Scientist: Which surface of the target, a MoaD/ThiS family protein from Methanosarcinaceae, does this nanobody cover? The sequences are these.

Target: MKIRIRTFAKVKDILGADSFLECQEGTSMKELLKALRERAGKSEDQLFSRDGDLHSNLVLMMNGARIYEEDIDSLILAEGDEITLFSPVSGG

Starting nanobody: QVQLVESGGGLVQPRGSLRLSCAASGFTSPILMVSWYRQAPGKEREMVSTIIIVDDDTNYSDSVKGRFTISRDNAKNTVYLHMNSLKPEDTAVYYCNAITGDENPWGQGTQVTVSS

Folding the sequences together gives this model.
């Protein structure tokens, strides 16, 4: 299935502004975030902690709804879902 | 108390233009992102355009790139969608969505109808 990834601000310099992720049906949000961490490569520490968790200052959304850390492990993606990831601050 | 109010919709001829407004009020946390979505009869709601407030970074769906422009007025807590070169397939209810520090409100929608 295809998942659309849209990013903004400094996140797009790391992951690209607009792309797709191909994955198996039943892929979880946690698995998607792991794939994004791999895509970030050497820059992963700008987006993820050493434990692999997304930094809490980043905003993660699915289909216009904000997703919080406690929901990540239980969310399952569907064909055509749109994921948005950005930092709400410009620096610091 | 948190409200987004869309306005500016209406009936327009093909290749015409409209400007939609999304006015925000009642927020206690800063607005971080505003998006326009639309939903045509019998279709799923789709993203149209997004603006990130901190740096005015924008994104557009492929179907509207080059025709629509999102902008904002900081002083008025208002985001605009400037729609040009309108086509019958742009006919939909347009919704405003925002992310604040603690809320994710939606507006009630405004109808845009492009006659064929």
């Amino acid at each position: 299935m295809k998942i659309r990834i849209r990013t903004f601000a400094k996140v797009k310099d790391i992951l690209g502004a607009d792309s797709f992720l191909e994955c198996q049906e039943g892929t979880s949000m946690k698995e998607l975030l792991k794939a994004l961490r791999e895509r970030a490569g050497k820059s992963e520490d700008q987006l993820f902690s050493r434990d692999g968790d997304l930094h809490s200052n980043l905003v993660l959304m699915m289909n216009g709804a904000r997703i919080y850390e406690e929901d990540i492990d239980s969310l399952i993606l569907a064909e055509g879902d749109e994921i948005t990831l950005f930092s709400p601050v410009s620096g610091g | 108390q948190v409200q987004l109010v869309e306005s500016g919709g209406g009936l327009v001829q093909p290749r015409g233009s409209l400007r939609l407004s999304c006015a925000a009020s009642g927020f206690t946390s800063p607005i971080l992102m505003v998006s326009w979505y639309r939903q045509a009869p019998g279709k799923e709601r789709e993203m149209v355009s997004t603006i990130i407030i901190v740096d005015d970074d924008t994104n557009y769906s492929d179907s509207v790139k080059g025709r629509f422009t999102i902008s904002r007025d900081n002083a008025k807590n208002t985001v605009y969608l400037h729609m040009n070169s309108l086509k019958p397939e742009d006919t939909a209810v347009y919704y405003c969505n925002a992310i604040t520090g603690d809320e994710n409100p939606w507006g009630q929608g405004t109808q845009v109808t492009v006659s064929s």

Colleague: It covers a strand face bearing the target's Arg6, Phe8, Met61 and Phe86, along with helical Lys12, the Gly64 to Arg66 loop and the tail around Pro88. Numbering is sequential along each chain, not by an antibody scheme. All structures and effects on binding here are computed rather than measured. Each design is compared with the best so far, the reference.

Scientist: Does mutating the binder's isoleucine 52 to leucine, in CDR2, outperform the starting design?

Colleague: Yes, it is predicted to, and it becomes the reference. Both side chains lie against the target's Phe8 and Phe86. Elsewhere, binder Met33 gains contact with Phe8, and binder Asn97 hydrogen-bonds to the target's Gly64 backbone. Moving the side-chain branch outward may let the surfaces settle together.

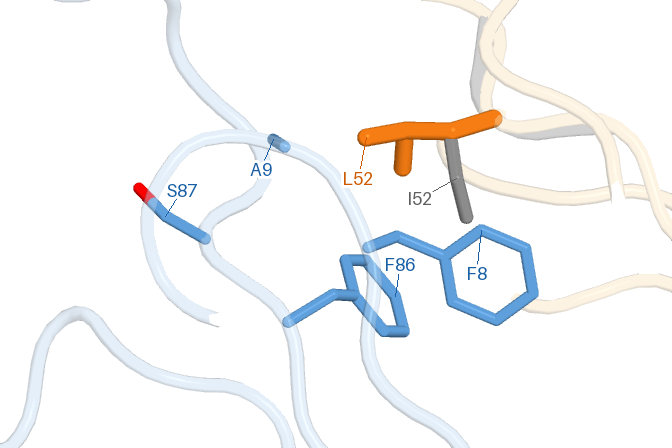
Isoleucine 52 to leucine near target Phe8 and Phe86, with the old side chain gray, the new one orange and target residues blue. The close-ups each come from a single predicted structure, whose polar contacts are dashed; the text goes by what most predictions agree on, which may be fewer bonds.

Scientist: Does leucine 52 to proline retain, exceed or fall short of the reference's binding?

Colleague: It falls far short in the prediction. No reliable binding arrangement emerges. Proline probably cannot reach both target phenylalanines as leucine does, and it may distort the CDR2 backbone.

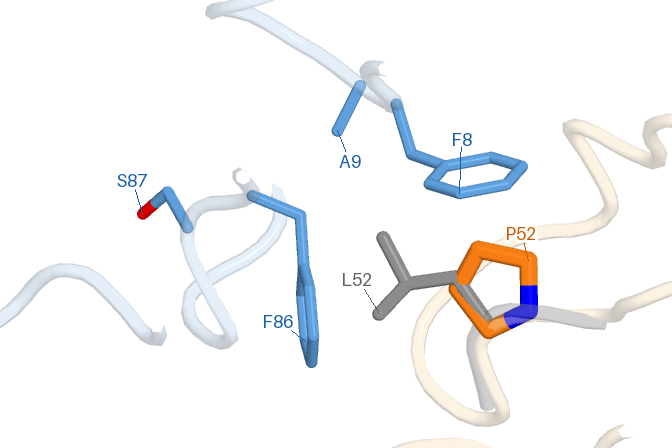
Leucine 52 to proline, with target Phe8 and Phe86.

Scientist: Is leucine 32 to isoleucine, together with threonine 58 to glycine, likely to harm binding?

Colleague: Yes, the pair is predicted to be harmful. In CDR1, Ile32 keeps leucine's contacts with target Phe86 and Pro88, while Gly58 gives up a faint touch on Phe8. Neighbouring binder Asp57 loses its Phe8 contact and its hydrogen bond to the target's Ala9 backbone. Glycine may loosen CDR2, but the two mutations cannot be judged separately.

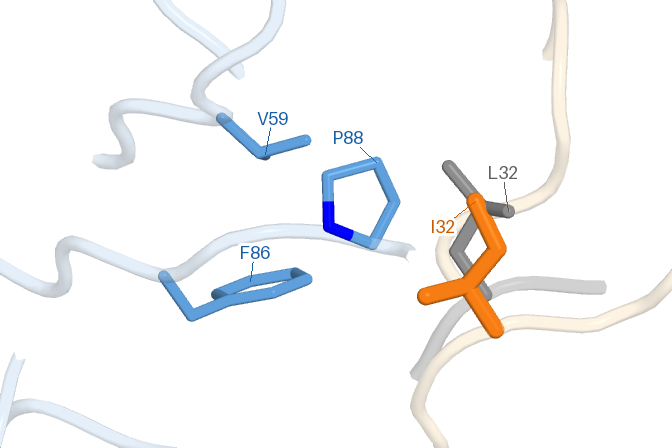
Leucine 32 to isoleucine, with target Val59, Phe86 and Pro88.

Scientist: Does the binder do better with asparagine 59 to tyrosine?

Colleague: No, predicted binding is worse. Tyrosine keeps the hydrogen bond to target Arg6 and the contact with Phe8, and also rests against Arg6. However, binder Leu52 loses Phe8 and binder Met33 loses target Thr84, so the bulky ring may displace its neighbours.

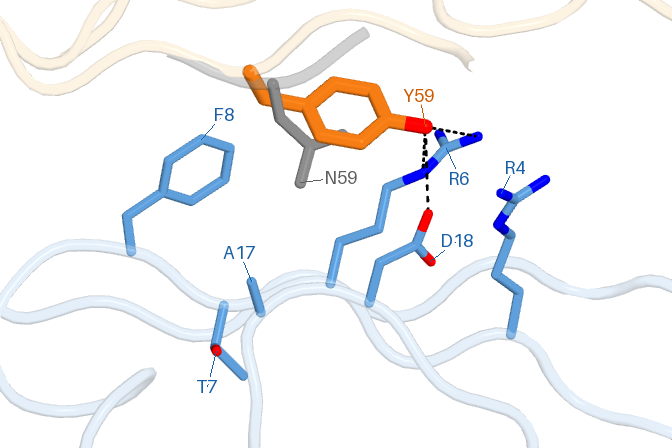
Asparagine 59 to tyrosine, with target Arg4, Arg6 and Phe8.

Scientist: How does threonine 50 to asparagine, combined with asparagine 104 to leucine, rank?

Colleague: Far below the reference in predicted binding. In the reference, Thr50 sits against target Phe8, and Asn104 in CDR3 hydrogen-bonds to the backbone of target Gly64 and Arg66. The variant has no dependable placement, and this design alone cannot apportion the loss.

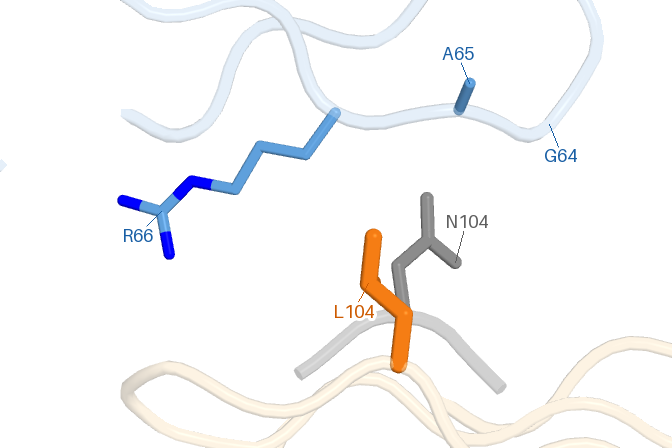
Asparagine 104 to leucine, with target Gly64, Ala65 and Arg66.

Scientist: After aspartate 57 to phenylalanine, does the binder attach better?

Colleague: No, it is expected to attach far less well. Asp57 touches target Phe8, hydrogen-bonds to the Ala9 backbone and forms a salt bridge with Lys12. Phenylalanine can make neither polar interaction, which may be why the modelled complex becomes uncertain.

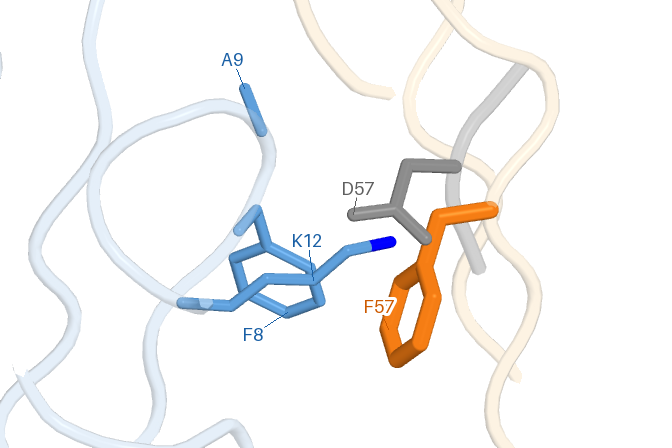
Aspartate 57 to phenylalanine, with target Phe8, Ala9 and Lys12.

Scientist: Is it correct that leucine 52 to asparagine outperforms the reference?

Colleague: No, it is predicted to underperform, with no trustworthy docking position. Asparagine is about leucine's size, but its polar amide is presumably a poor partner for the rings of target Phe8 and Phe86.

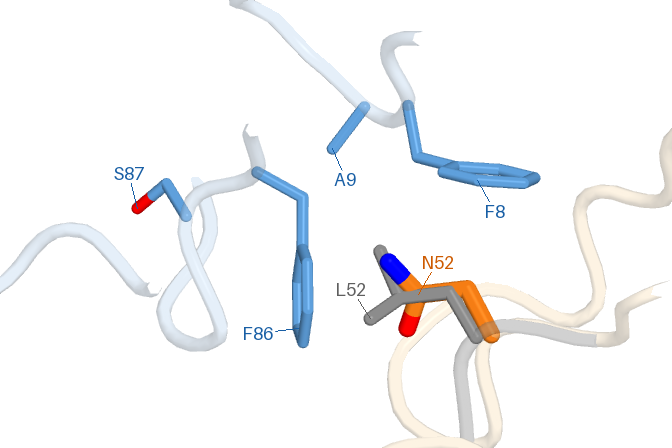
Leucine 52 to asparagine, with target Phe8 and Phe86.

Scientist: Does aspartate 57 to glutamate retain, exceed or fall short of the reference?

Colleague: Its computed binding falls far short, and its placement is unresolved. The negative charge remains, so charge alone is not enough. The extra carbon probably carries the carboxylate past the spot where it can meet both the target's Ala9 backbone and Lys12.

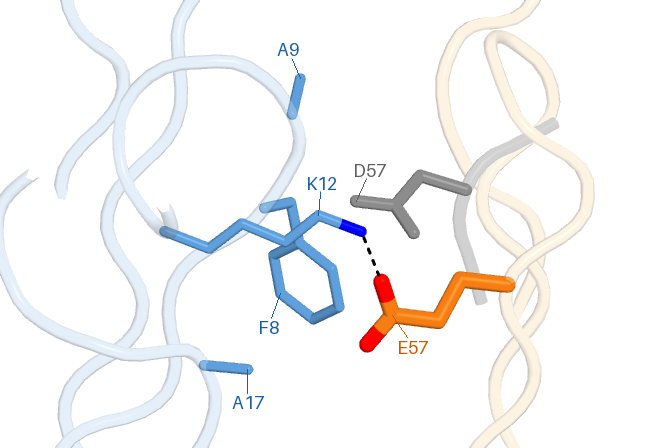
Aspartate 57 to glutamate, with target Phe8, Ala9 and Lys12.

Scientist: Is aspartate 57 to valine likely to be harmful?

Colleague: Yes, it is predicted to be very harmful, and no convincing complex forms. Valine is compact, but offers nothing polar to the target's Ala9 backbone or Lys12. Small size does not seem sufficient either.

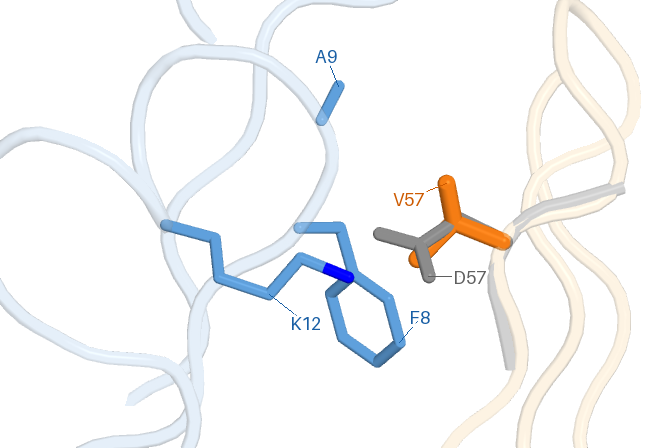
Aspartate 57 to valine, laid onto the earlier design's pose, with target Phe8, Ala9 and Lys12.

Scientist: Is binding better with asparagine 104 to leucine on its own?

Colleague: No, it is predicted to be far worse, again without a reliable arrangement. Leucine's side chain cannot hydrogen-bond to the backbone of target Gly64 and Arg66. This mutation could account for the earlier paired loss, leaving the effect at position 50 unknown.

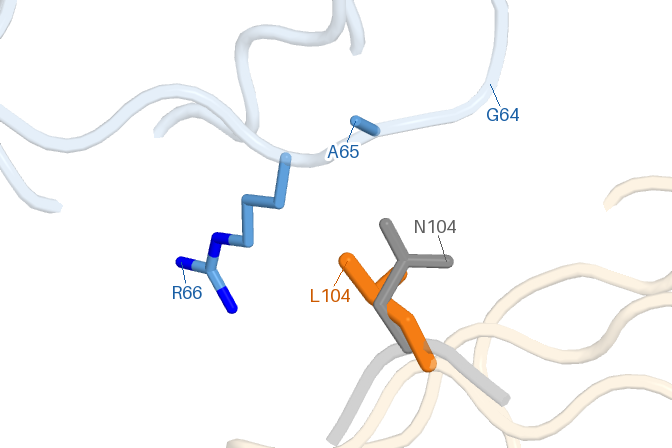
Asparagine 104 to leucine, with target Gly64, Ala65 and Arg66.

Scientist: Where does valine 54 to lysine, with aspartate 57 to tyrosine, rank?

Colleague: Far below the reference, by prediction. Val54 lies along target Pro88, Val89 and Ser90, but the variant's contacts are too uncertain to read. Losing aspartate's polar interactions is a plausible cause, given the other mutations at 57, though lysine's share is unknown.

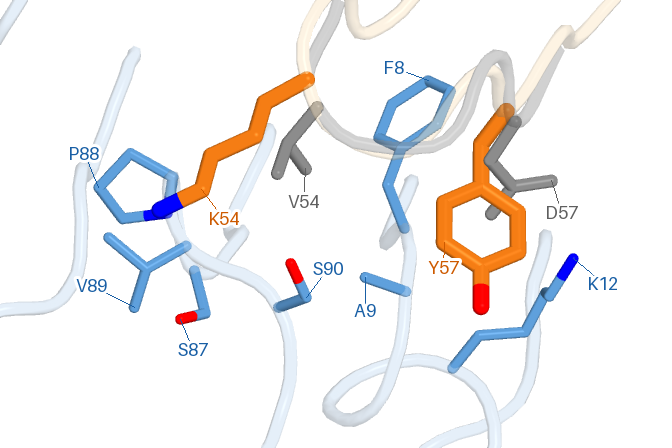
Aspartate 57 to tyrosine and valine 54 to lysine, laid onto the earlier design's pose, with target Phe8, Lys12, Pro88 and Val89.

Scientist: Does the binder attach better after valine 54 to glycine?

Colleague: Yes, it is predicted to attach better, and this is the new reference. Valine's contacts with the target's tail shrink to a graze of Val89, but binder Leu52 now reaches Val89. Removing the side chain may let the tail approach leucine, or let CDR2 bend more comfortably.

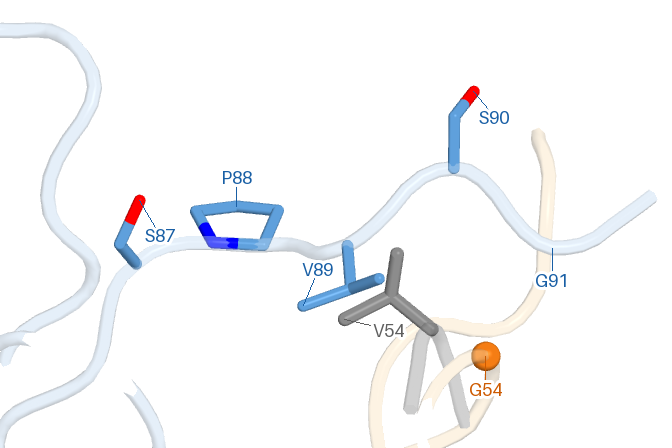
Valine 54 to glycine, with target Pro88, Val89 and Ser90.

Scientist: Is it correct that leucine 32 to tryptophan outperforms that reference?

Colleague: Correct, according to the prediction, so it is carried forward. Tryptophan keeps the contacts with target Phe86 and Pro88 and adds Val59. Its broad ring appears to cover more of this hydrophobic patch.

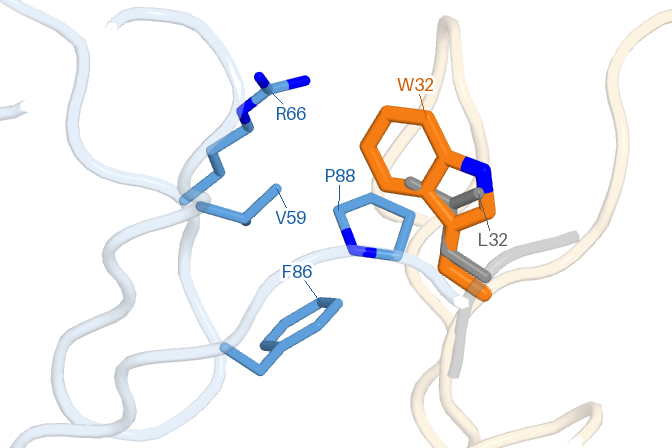
Leucine 32 to tryptophan, with target Val59, Phe86 and Pro88.

Scientist: Does asparagine 104 to arginine retain, exceed or fall short of the reference?

Colleague: It falls far short in modelled binding. Arginine still hydrogen-bonds to the target's Gly64 backbone and lies against Gly64 and Ala65, but loses the bond to Arg66. The backbone of binder Gly101 picks up a bond to Arg66, apparently without compensating. Arginine may be too long to bridge both backbone sites.

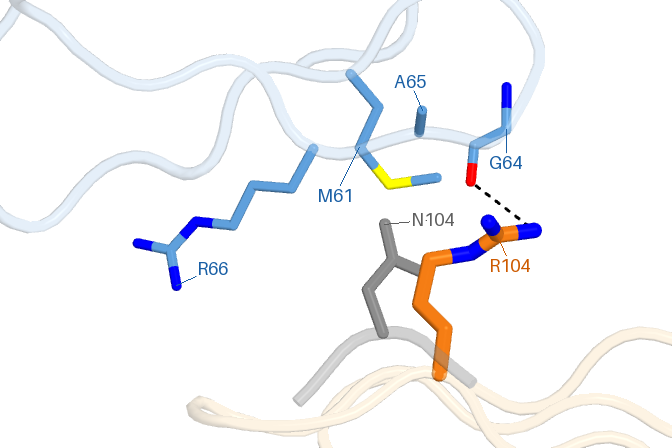
Asparagine 104 to arginine, with target Gly64, Ala65 and Arg66.

Scientist: Is aspartate 55 to glycine, together with glycine 101 to lysine, likely to be harmful?

Colleague: No, the pair is predicted to help and becomes the reference. Position 55 goes from resting on target Val89 to merely brushing it. Position 101 goes from marginal contact with target Arg66 to a hydrogen bond made through its own backbone. That suggests a favorable CDR3 shape rather than a role for lysine's charge, but neither mutation can be credited alone.

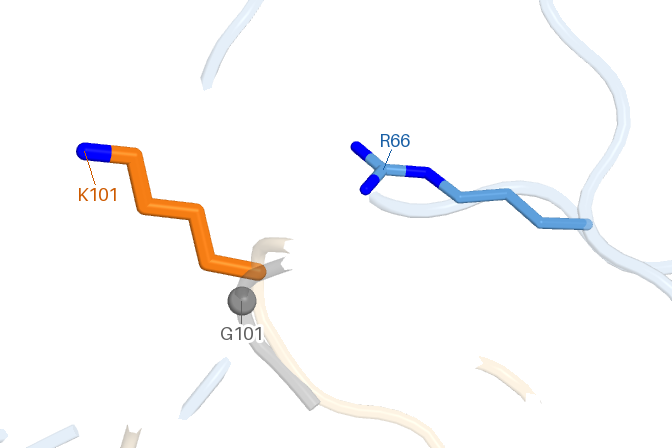
Glycine 101 to lysine, with target Arg66.

Scientist: Does the binder do better with glycine 55 to isoleucine?

Colleague: No, predicted binding is about the same, so glycine stays. Isoleucine makes contact with target Ala9 and Val89, and binder Met47 gains target Glu82. The contacts do not explain why no benefit follows.

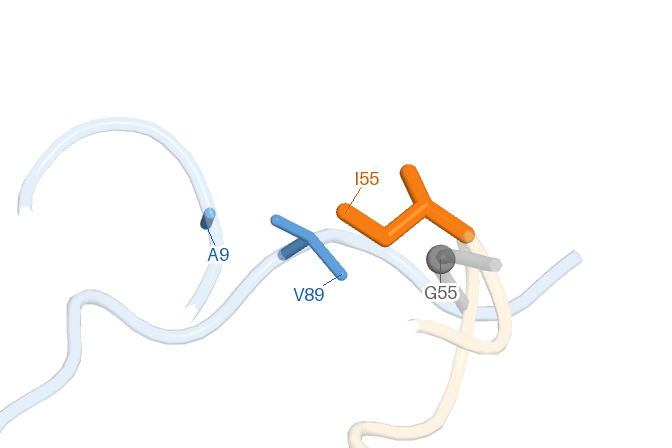
Glycine 55 to isoleucine, with target Ala9 and Val89.

Scientist: How does asparagine 104 to serine rank?

Colleague: Far below the reference in the prediction. Serine loses both backbone hydrogen bonds and only skims target Arg66. Binder Asn97 also loses its hold on target Gly64, although the backbone of binder Thr100 gains a bond to Arg66. Serine is polar, but probably too short to replace the amide.

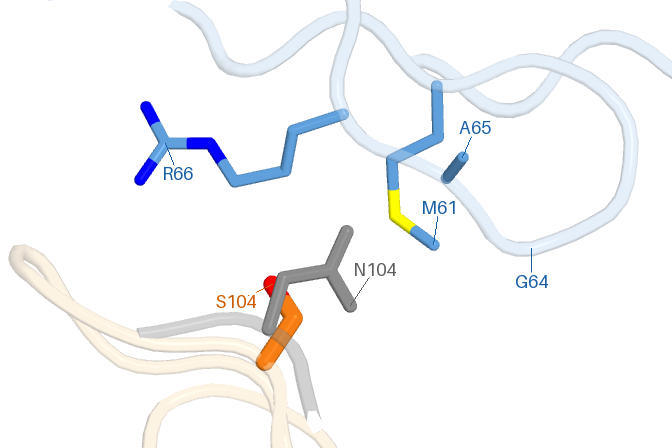
Asparagine 104 to serine, with target Gly64, Ala65 and Arg66.

Scientist: After aspartate 57 to asparagine, does the binder attach better?

Colleague: No, it is expected to attach less well. Asparagine keeps the contact with target Phe8 and the bond to the Ala9 backbone, but the Lys12 salt bridge disappears. The loss is milder than with the other replacements here, suggesting that shape and hydrogen bonding preserve the fit while charge strengthens it.

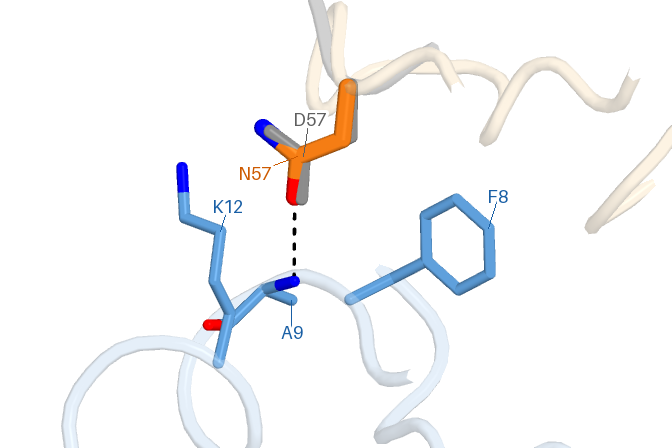
Aspartate 57 to asparagine, with target Phe8, Ala9 and Lys12.

Scientist: Which design is best overall?

Colleague: The one combining leucine 32 to tryptophan, isoleucine 52 to leucine, valine 54 to glycine, aspartate 55 to glycine and glycine 101 to lysine. It is predicted to bind far better than the start, with a confidently modelled interface.

Final nanobody: QVQLVESGGGLVQPRGSLRLSCAASGFTSPIWMVSWYRQAPGKEREMVSTILIGGDDTNYSDSVKGRFTISRDNAKNTVYLHMNSLKPEDTAVYYCNAITKDENPWGQGTQVTVSS

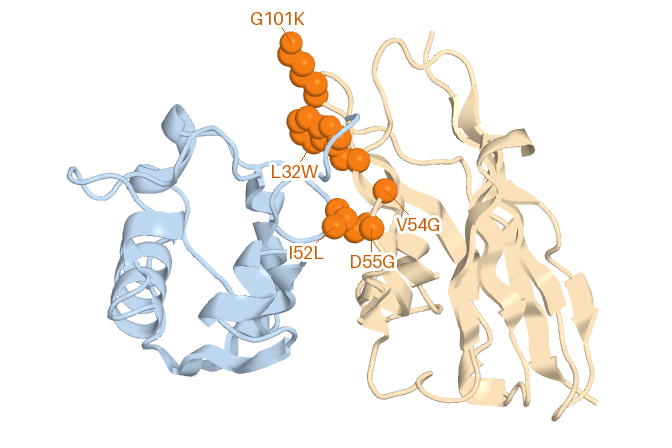
The whole final complex, with the target pale blue, the binder pale orange and side chains that differ from the start as orange spheres.

Scientist: What does this target want from a binder?

Colleague: The predictions favor a hydrophobic centre flanked by closely fitted polar groups. Binder Leu52 lies against target Phe8 and Phe86, supported by Met33 and Thr50, while a large aromatic at 32 covers target Val59, Phe86 and Pro88. On one flank, they favor aspartate at 57, with the length and charge to meet the target's Ala9 backbone and Lys12. On the other, they favor asparagine at 104, bridging the backbone of target Gly64 and Arg66, with binder Tyr37 and Asn97 also bonding to Gly64.

Glycine is favored over valine at 54, while 55 accepts glycine or isoleucine. The predictions argue against proline or asparagine at 52, tyrosine at 59, and changing the length or chemistry at 57 or 104. Extra contacts from one side chain appear to be worth little if they cost its neighbours theirs.